Shaping a nanobody against a DUF4440 protein

The target is a DUF4440 domain-containing protein from Chromadorea: MSGLEQEIKNRQVELAKPFNAGNAAGVAEFYDPDCTMISASGKLVKGREGVEEVYQEYLDGGVMNSKNTTEEVNGSSDWAFERGNYQMEIDRGTVGGGYLLVWKKVNGTWLIHNECFTAPSPASG

The starting nanobody, numbered sequentially along its chain: QVQLVESGGGLVQAGGSLRLACIASGRTFSLYSMAWFRQAPGKEREFVAAISWNGKRTYYGESVKGRFTISRDNAKNTVYLQMNRLKPEDTAVYFCAAEEIGFLRSLARGNAEFWGQGTQVTVSS

Predicted complex (target, then binder):
Amino acid sequence: MSGLEQEIKNRQVELAKPFNAGNAAGVAEFYDPDCTMISASGKLVKGREGVEEVYQEYLDGGVMNSKNTTEEVNGSSDWAFERGNYQMEIDRGTVGGGYLLVWKKVNGTWLIHNECFTAPSPASG
Amino acid sequence: QVQLVESGGGLVQAGGSLRLACIASGRTFSLYSMAWFRQAPGKEREFVAAISWNGKRTYYGESVKGRFTISRDNAKNTVYLQMNRLKPEDTAVYFCAAEEIGFLRSLARGNAEFWGQGTQVTVSS
């Protein structure tokens, strides 16, 4: 596992903690202030306030846990992409999909600058 | 592609009741938040009610709170609007709408991925 890949995986482990604790504001701190999230329906969500609102609505809607599983990481000194799969626990099982993240290193810390994800579907296989 | 089809509209005397239904065609109804909107002639579209994908969170417009109840039956791919104590000002075309989870507040503001064709409700005085 490359040093870059391990750094990104460590950020994903740390990001999961505030989400699983019901802390949407804490999740948003892992995002660059100038970030953009492209939702599964194509909506553009801008900045930490927008990201916090999305995560708060997941929590309010009954998502109990979330986990991101890293599949690929590559990049350079200040930029990295990460491709992986997300899973969310809901009252009737687990749903998930794919994601692509662009990470930006800001003052030594990796922050999510861009995010795109596919619509969640049941984990049937 | 998700298609939404409303039914249950009609003519009713003031003080009466109607139950609207919105049936979704598509495989992922249970992963969508749902809402009802209405539009009277010459007026802007007005938010009526919204329900989270799992049914645990509901929101109502102030003009209908206490009189209308939104509910969903995910086994039947259907969302309902029970309308009690109807008033002439409730006369409108009622539209069903759907949006991905995480965007319930955006849906309530009228930003929906899918819309039904509407059903007419007319309340005579």

All structures and effects described here are computational predictions, not measurements.

Is the E100D/F103Y/R105L variant predicted to strengthen or weaken binding? To weaken it greatly, leaving no reliable pose. In the starting binder's CDR3, Glu100 hydrogen-bonds to target Ser39, Ala40 and Ser41, Phe103 rests against Ser39, Lys43, Val45 and Val54, and Arg105 pairs with Glu57 and Asp60. Shorter reach, an added hydroxyl or lost charge could each be responsible. The starting design remains the parent sequence, the best so far.

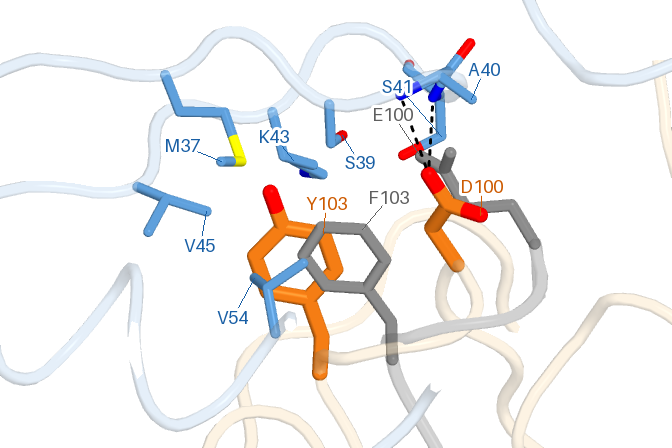
F103Y and E100D near target Ser39, Ser41 and Val45, with old side chains gray, new ones orange and target residues blue. Only one of the repeated predictions is pictured each time, with dashes for its possible hydrogen bonds; the text follows the consensus of the predictions, so the two can differ.

Suppose we claim that L31I/S106N/R109K would impair recognition. True? True, predicted recognition suffers. Binder Ile31 settles against target Pro120 and Asn106 only grazes Lys43, while Lys109 fails to keep arginine's salt bridge to Glu53. Binder Ser30 and Glu99 also lose hydrogen bonds, so the cost may be spread out.

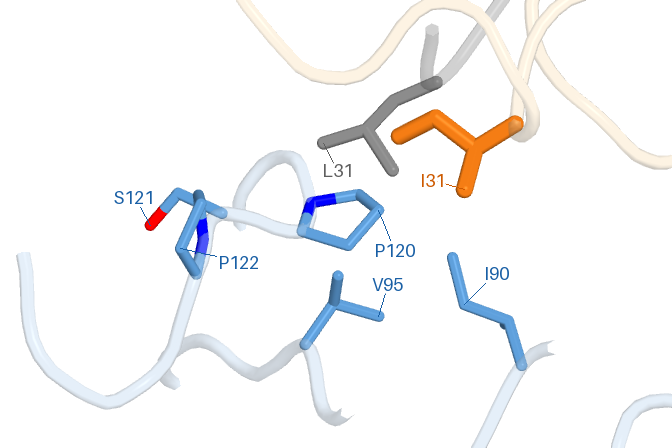
L31I beside target Val95 and Pro120.

If N54E/G102L/F103S were the only difference from the parent sequence, would predicted binding remain the same? No, it would decrease. Binder Glu54 loses asparagine's hydrogen bond to the target's Gly61 backbone, and Leu102 adds little. Ser103 bonds to target Glu53 but is probably too small to replace the ring's packing. The pose shifts, and binder Glu100 loses its bonds to the Ser39 and Ser41 side chains.

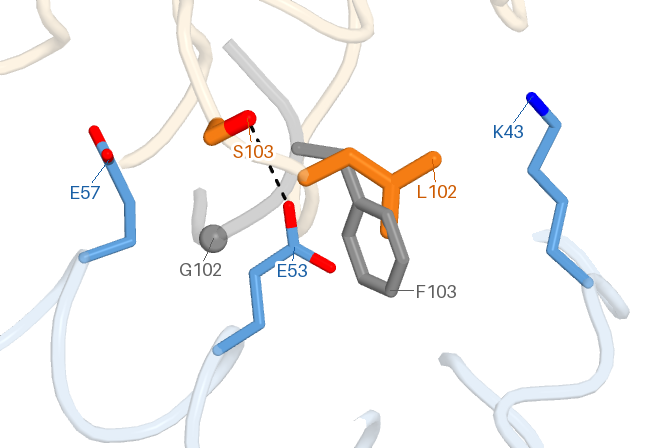
F103S and G102L near target Lys43, Glu53 and Glu57, with the old binder laid onto the new pose.

Should we expect R57S/I101M/A112G to strengthen or weaken binding? To weaken it sharply, with no dependable complex to inspect. In the parent, binder Arg57 pairs with target Asp60, Ile101 lies against Tyr58 and Pro120, and Ala112 brushes Lys43. Serine lacks arginine's reach and charge, but this variant cannot isolate a cause.

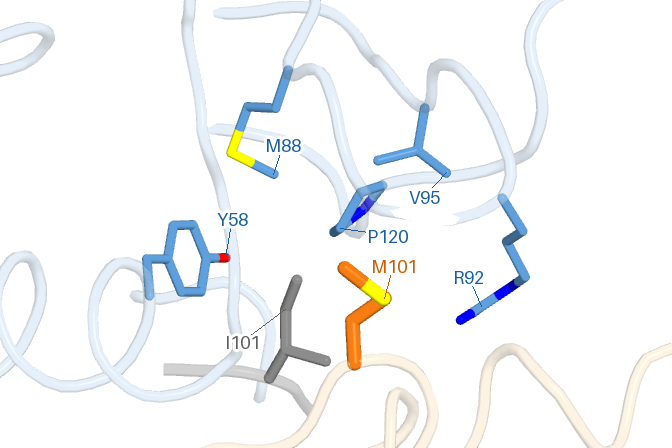
I101M among target Tyr58, Met88 and Pro120.

L104H/S106Y/R109A would impair recognition: true or false? True, and severely, in a prediction that finds no convincing pose. Binder Leu104 had bonded to target Glu57 through its backbone, Ser106 sat at the fringe, and Arg109 paired with Glu53. New rings might disturb the loop, though that is conjecture.

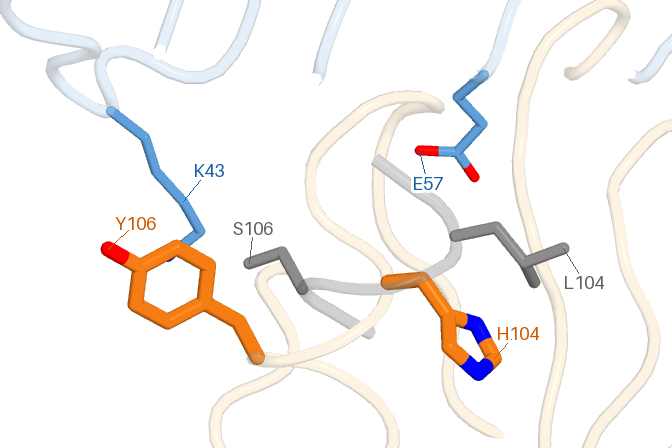
S106Y and L104H near target Lys43 and Glu57.

With S30L/K56R/R109L, would predicted binding remain the same? Yes, roughly, so the parent stays. Binder Leu30 loses a backbone bond to target Arg92, and Leu109 gives up the Glu53 salt bridge, while Arg56 gains a bond to the Asp60 backbone. That salt bridge therefore seems dispensable, at least with gains elsewhere.

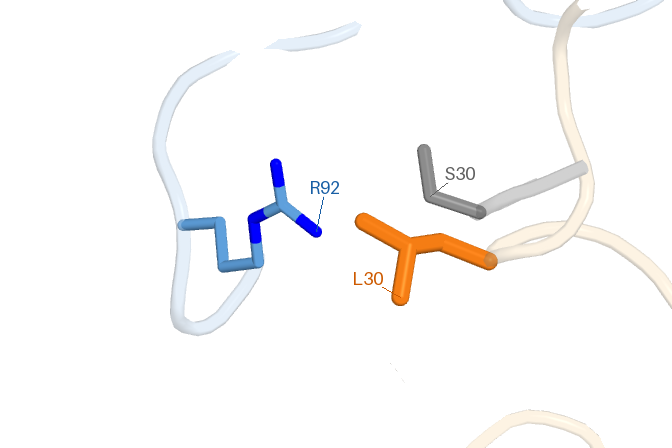
S30L beside target Arg92.

Is R57K/E99N/A112G predicted to strengthen or weaken binding? To strengthen it, and this becomes the parent sequence. Binder Lys57 still lies against target Asp60, though without the salt bridge. Asn99 gives up glutamate's links to Ser41 and Lys43, and Gly112 merely skims Lys43. These contacts do not explain the gain.

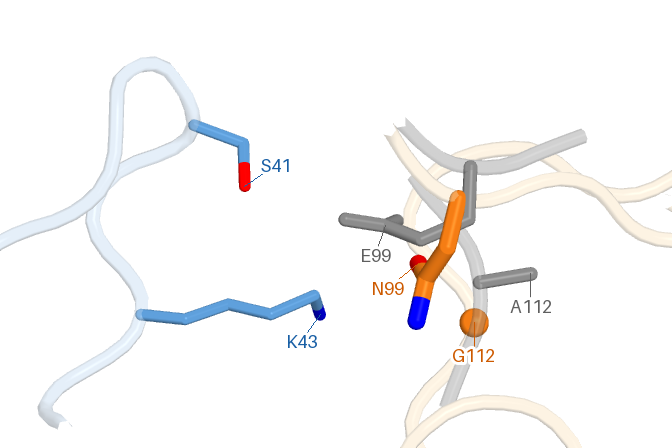
E99N and A112G near target Ser41 and Lys43.

Would it be true to say that W53F/E113L impairs recognition? No, predicted recognition holds about steady, and the parent is retained. The binder's smaller Phe53 ring keeps target Gly61 but loses Ile90. Leu113 touches Ser41 as glutamate did, suggesting that this contact needs no charge.

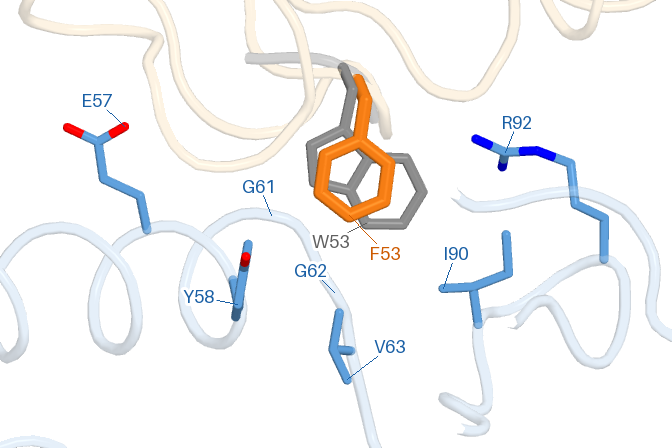
W53F near target Gly61, Val63 and Ile90.

If N54T/K57R/G112N were the only difference, would predicted binding remain the same? No, it would fall steeply, with no trustworthy pose. Arginine at binder position 57 was compatible with target Asp60 earlier. Suspicion thus falls on branched Thr54, replacing the hydrogen-bond partner of target Gly61, or on Asn112, replacing a flexible glycine near Lys43.

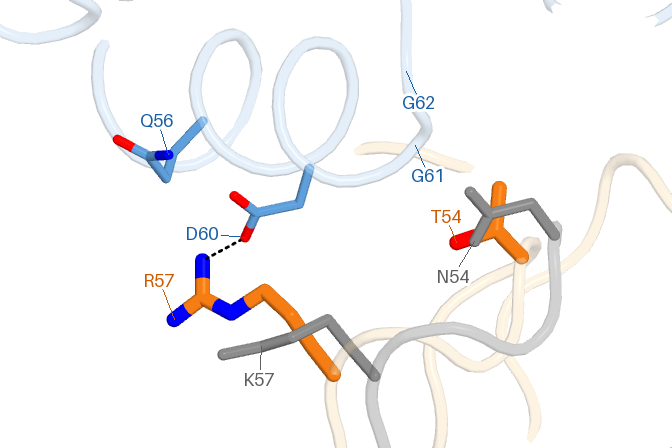
N54T and K57R near target Asp60 and Gly61.

Which way is S52I/N54S expected to move binding? Toward stronger binding, and both replacements are carried forward. Binder Ser52 had no lasting contact, whereas Ile52 packs against target Asp60 and Gly61. Ser54 preserves the bond to the Gly61 backbone, and binder Trp53 now reaches Val63. Glycine leaves its backbone exposed, which plausibly suits a snug nonpolar neighbor and a small hydrogen-bond donor.

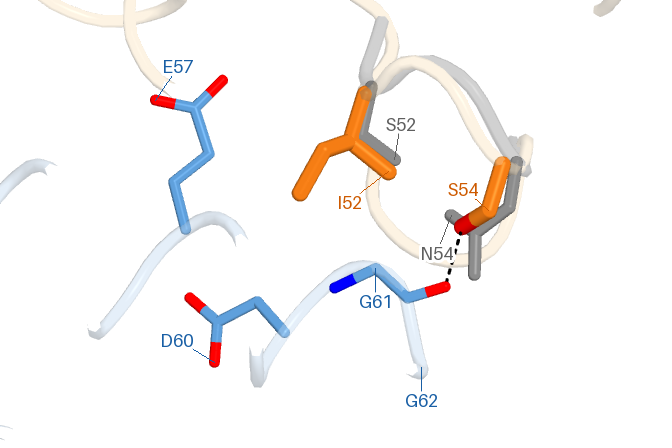
N54S and S52I beside target Asp60 and Gly61.

E100T/L104F/N111D would impair recognition. True? True, according to the prediction. Binder Phe104 adds packing on target Glu57, and Asp111 gains a salt bridge to Lys43. Thr100, however, loses glutamate's network with Ser39, Ala40 and Ser41. A short, neutral side chain probably cannot reach those donors, and the additions seem not to compensate.

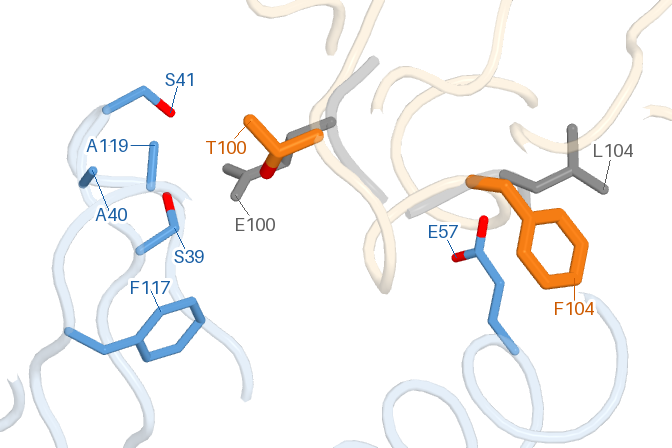
E100T and L104F with target Ser39, Ala40, Ser41 and Glu57.

Would W53F/Y59V/L104W leave predicted binding the same? No, it would decrease. Binder Phe53 again loses target Ile90, Val59 drops a faint contact with Asp60, and Trp104 keeps only the backbone bond to Glu57. Binder Ile101 also leaves Pro120. Since W53F was tolerated earlier, the other replacements or the changed background may matter more.

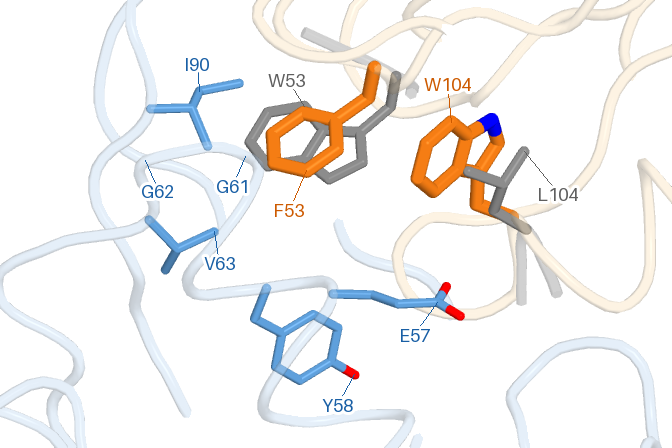
W53F and L104W near target Glu57, Gly61 and Ile90.

Is S54R/L104F predicted to strengthen or weaken binding? To weaken it greatly. Binder Arg54 keeps the bond to target Gly61, reaches Ile90 and pairs with Asp91, while Phe104 packs on Glu57. Binder Trp53 takes up new contacts, and Asn111 loses its backbone bond to Lys43. The added bulk may strain the fit, but the contacts hardly account for so large a drop.

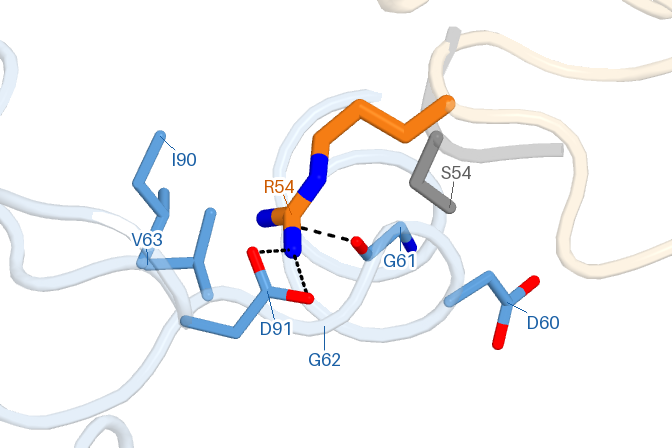
S54R near target Gly61, Ile90 and Asp91.

Consider the claim that L31R/F103N would impair recognition. Does it hold? Yes, the predicted loss is large and the pose unresolved. In the parent, binder Leu31 covers target Val95 and Pro120, and Phe103 covers Val45 and Val54. Polar replacements are likely poor partners for both nonpolar patches.

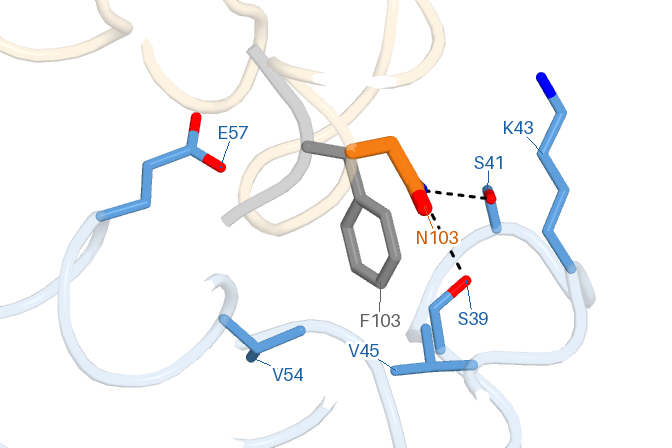
F103N near target Lys43, Val45 and Val54.

If I101V/G102D/R105G were the only difference, would predicted binding remain the same? No, it would drop drastically, with no credible docking. Valine shortens the binder side chain that met target Tyr58 and Pro120. Asp102 brings negative charge near target Glu53 and Glu57, just as Gly105 removes a positive charge that lay against Glu53, so repulsion is plausible.

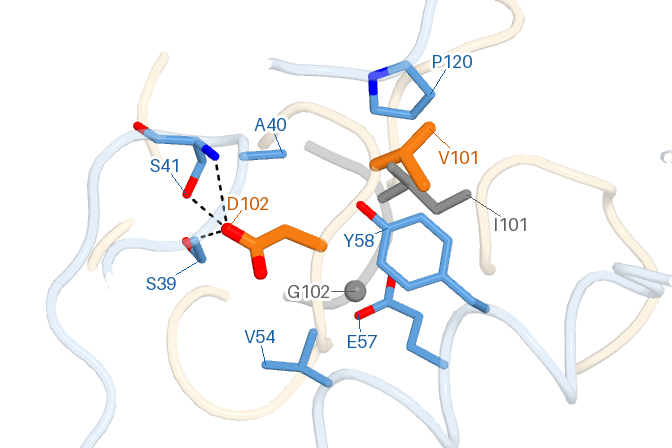
I101V and G102D near target Glu57, Tyr58 and Pro120.

Is K56R/I101M expected to strengthen or weaken binding? To strengthen it, giving a new parent sequence. Binder Arg56 trades lysine's salt bridge with target Asp91 for packing on Gly62. Met101 keeps Tyr58 and Pro120 and also reaches Met88, as a longer, flexible nonpolar chain can. Its earlier poor showing may therefore reflect R57S or the different background.

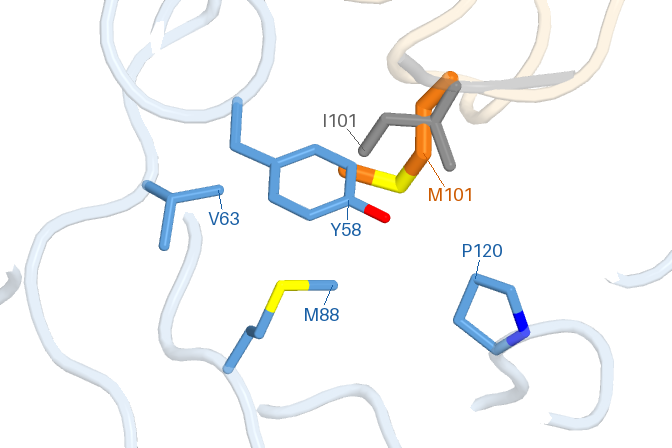
I101M among target Tyr58, Met88 and Pro120.

F103I/E113Q would impair recognition. True? True, the prediction is far poorer and offers no secure pose. Binder position 113, beside target Ser41, has already tolerated losing its charge. The likelier cause is Ile103, which is nonpolar but lacks the flat ring that spanned target Ser39, Lys43, Val45 and Val54.

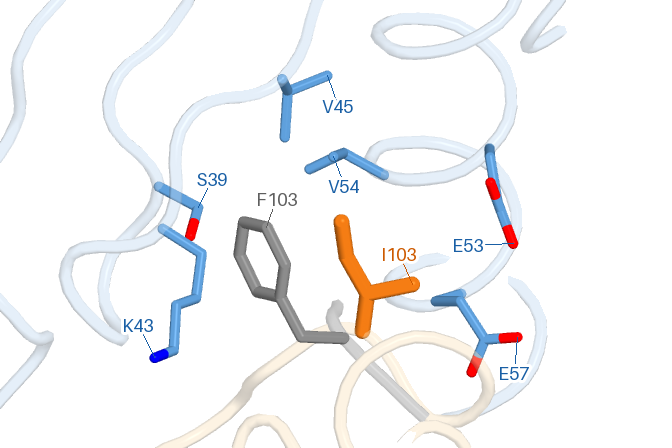
F103I near target Ser39, Val45 and Val54.

With S30R/L31A/F103W, would predicted binding remain the same? No, it would decrease greatly. Binder Arg30 bonds to the target's Arg92 backbone, but Ala31 loses Val95. Trp103 keeps phenylalanine's contacts and adds Met37 and Leu44, while binder Arg105 loses its backbone bond to Glu57. The larger ring may displace the loop, although the lost packing at position 31 could also contribute.

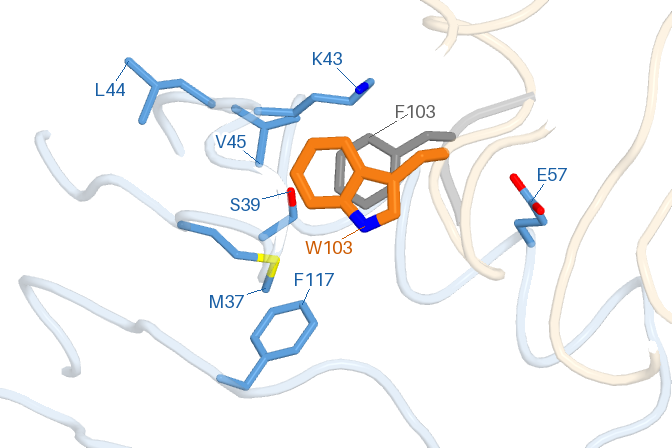
F103W near target Met37, Leu44 and Val45.

The best design carries S52I/N54S/K56R/R57K/E99N/I101M/A112G and is predicted to bind far better than the start, with a confidently modelled interface: QVQLVESGGGLVQAGGSLRLACIASGRTFSLYSMAWFRQAPGKEREFVAAIIWSGRKTYYGESVKGRFTISRDNAKNTVYLQMNRLKPEDTAVYFCAANEMGFLRSLARGNGEFWGQGTQVTVSS

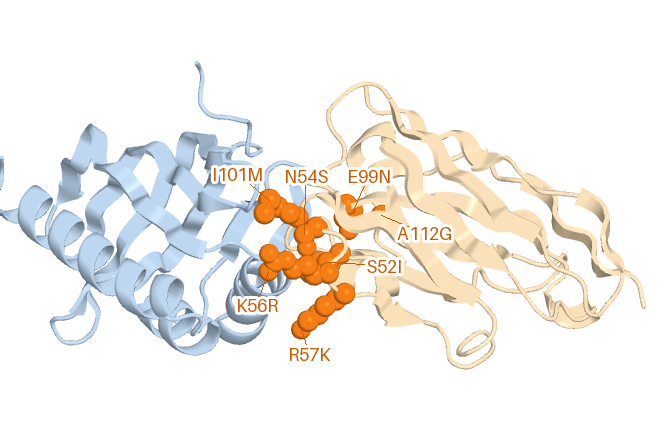
The final complex, with the target pale blue, the binder pale orange and side chains that differ from the start as orange spheres.

What, then, does this target want? In CDR3, the predictions favor Glu100 reaching target Ser39, Ala40 and Ser41, a long nonpolar Met101 against Tyr58, Met88 and Pro120, and Phe103 over Val45 and Val54. They favor keeping Gly102, Leu104 and Arg105 beside the acidic target helix, where Glu57 bonds to the binder's backbone.

Around target Asp60 and Gly61, they favor nonpolar Ile52, aromatic Trp53, small polar Ser54 and positive Arg56 and Lys57 in CDR2. CDR1 contributes Leu31 against target Val95 and Pro120.

They disfavor shortening binder Glu100, replacing Phe103, putting bulk at 54 or 104, and adding negative charge near the acidic helix, though each lesson comes from combined replacements. Extra contacts and salt bridges alone do not ensure better predicted binding.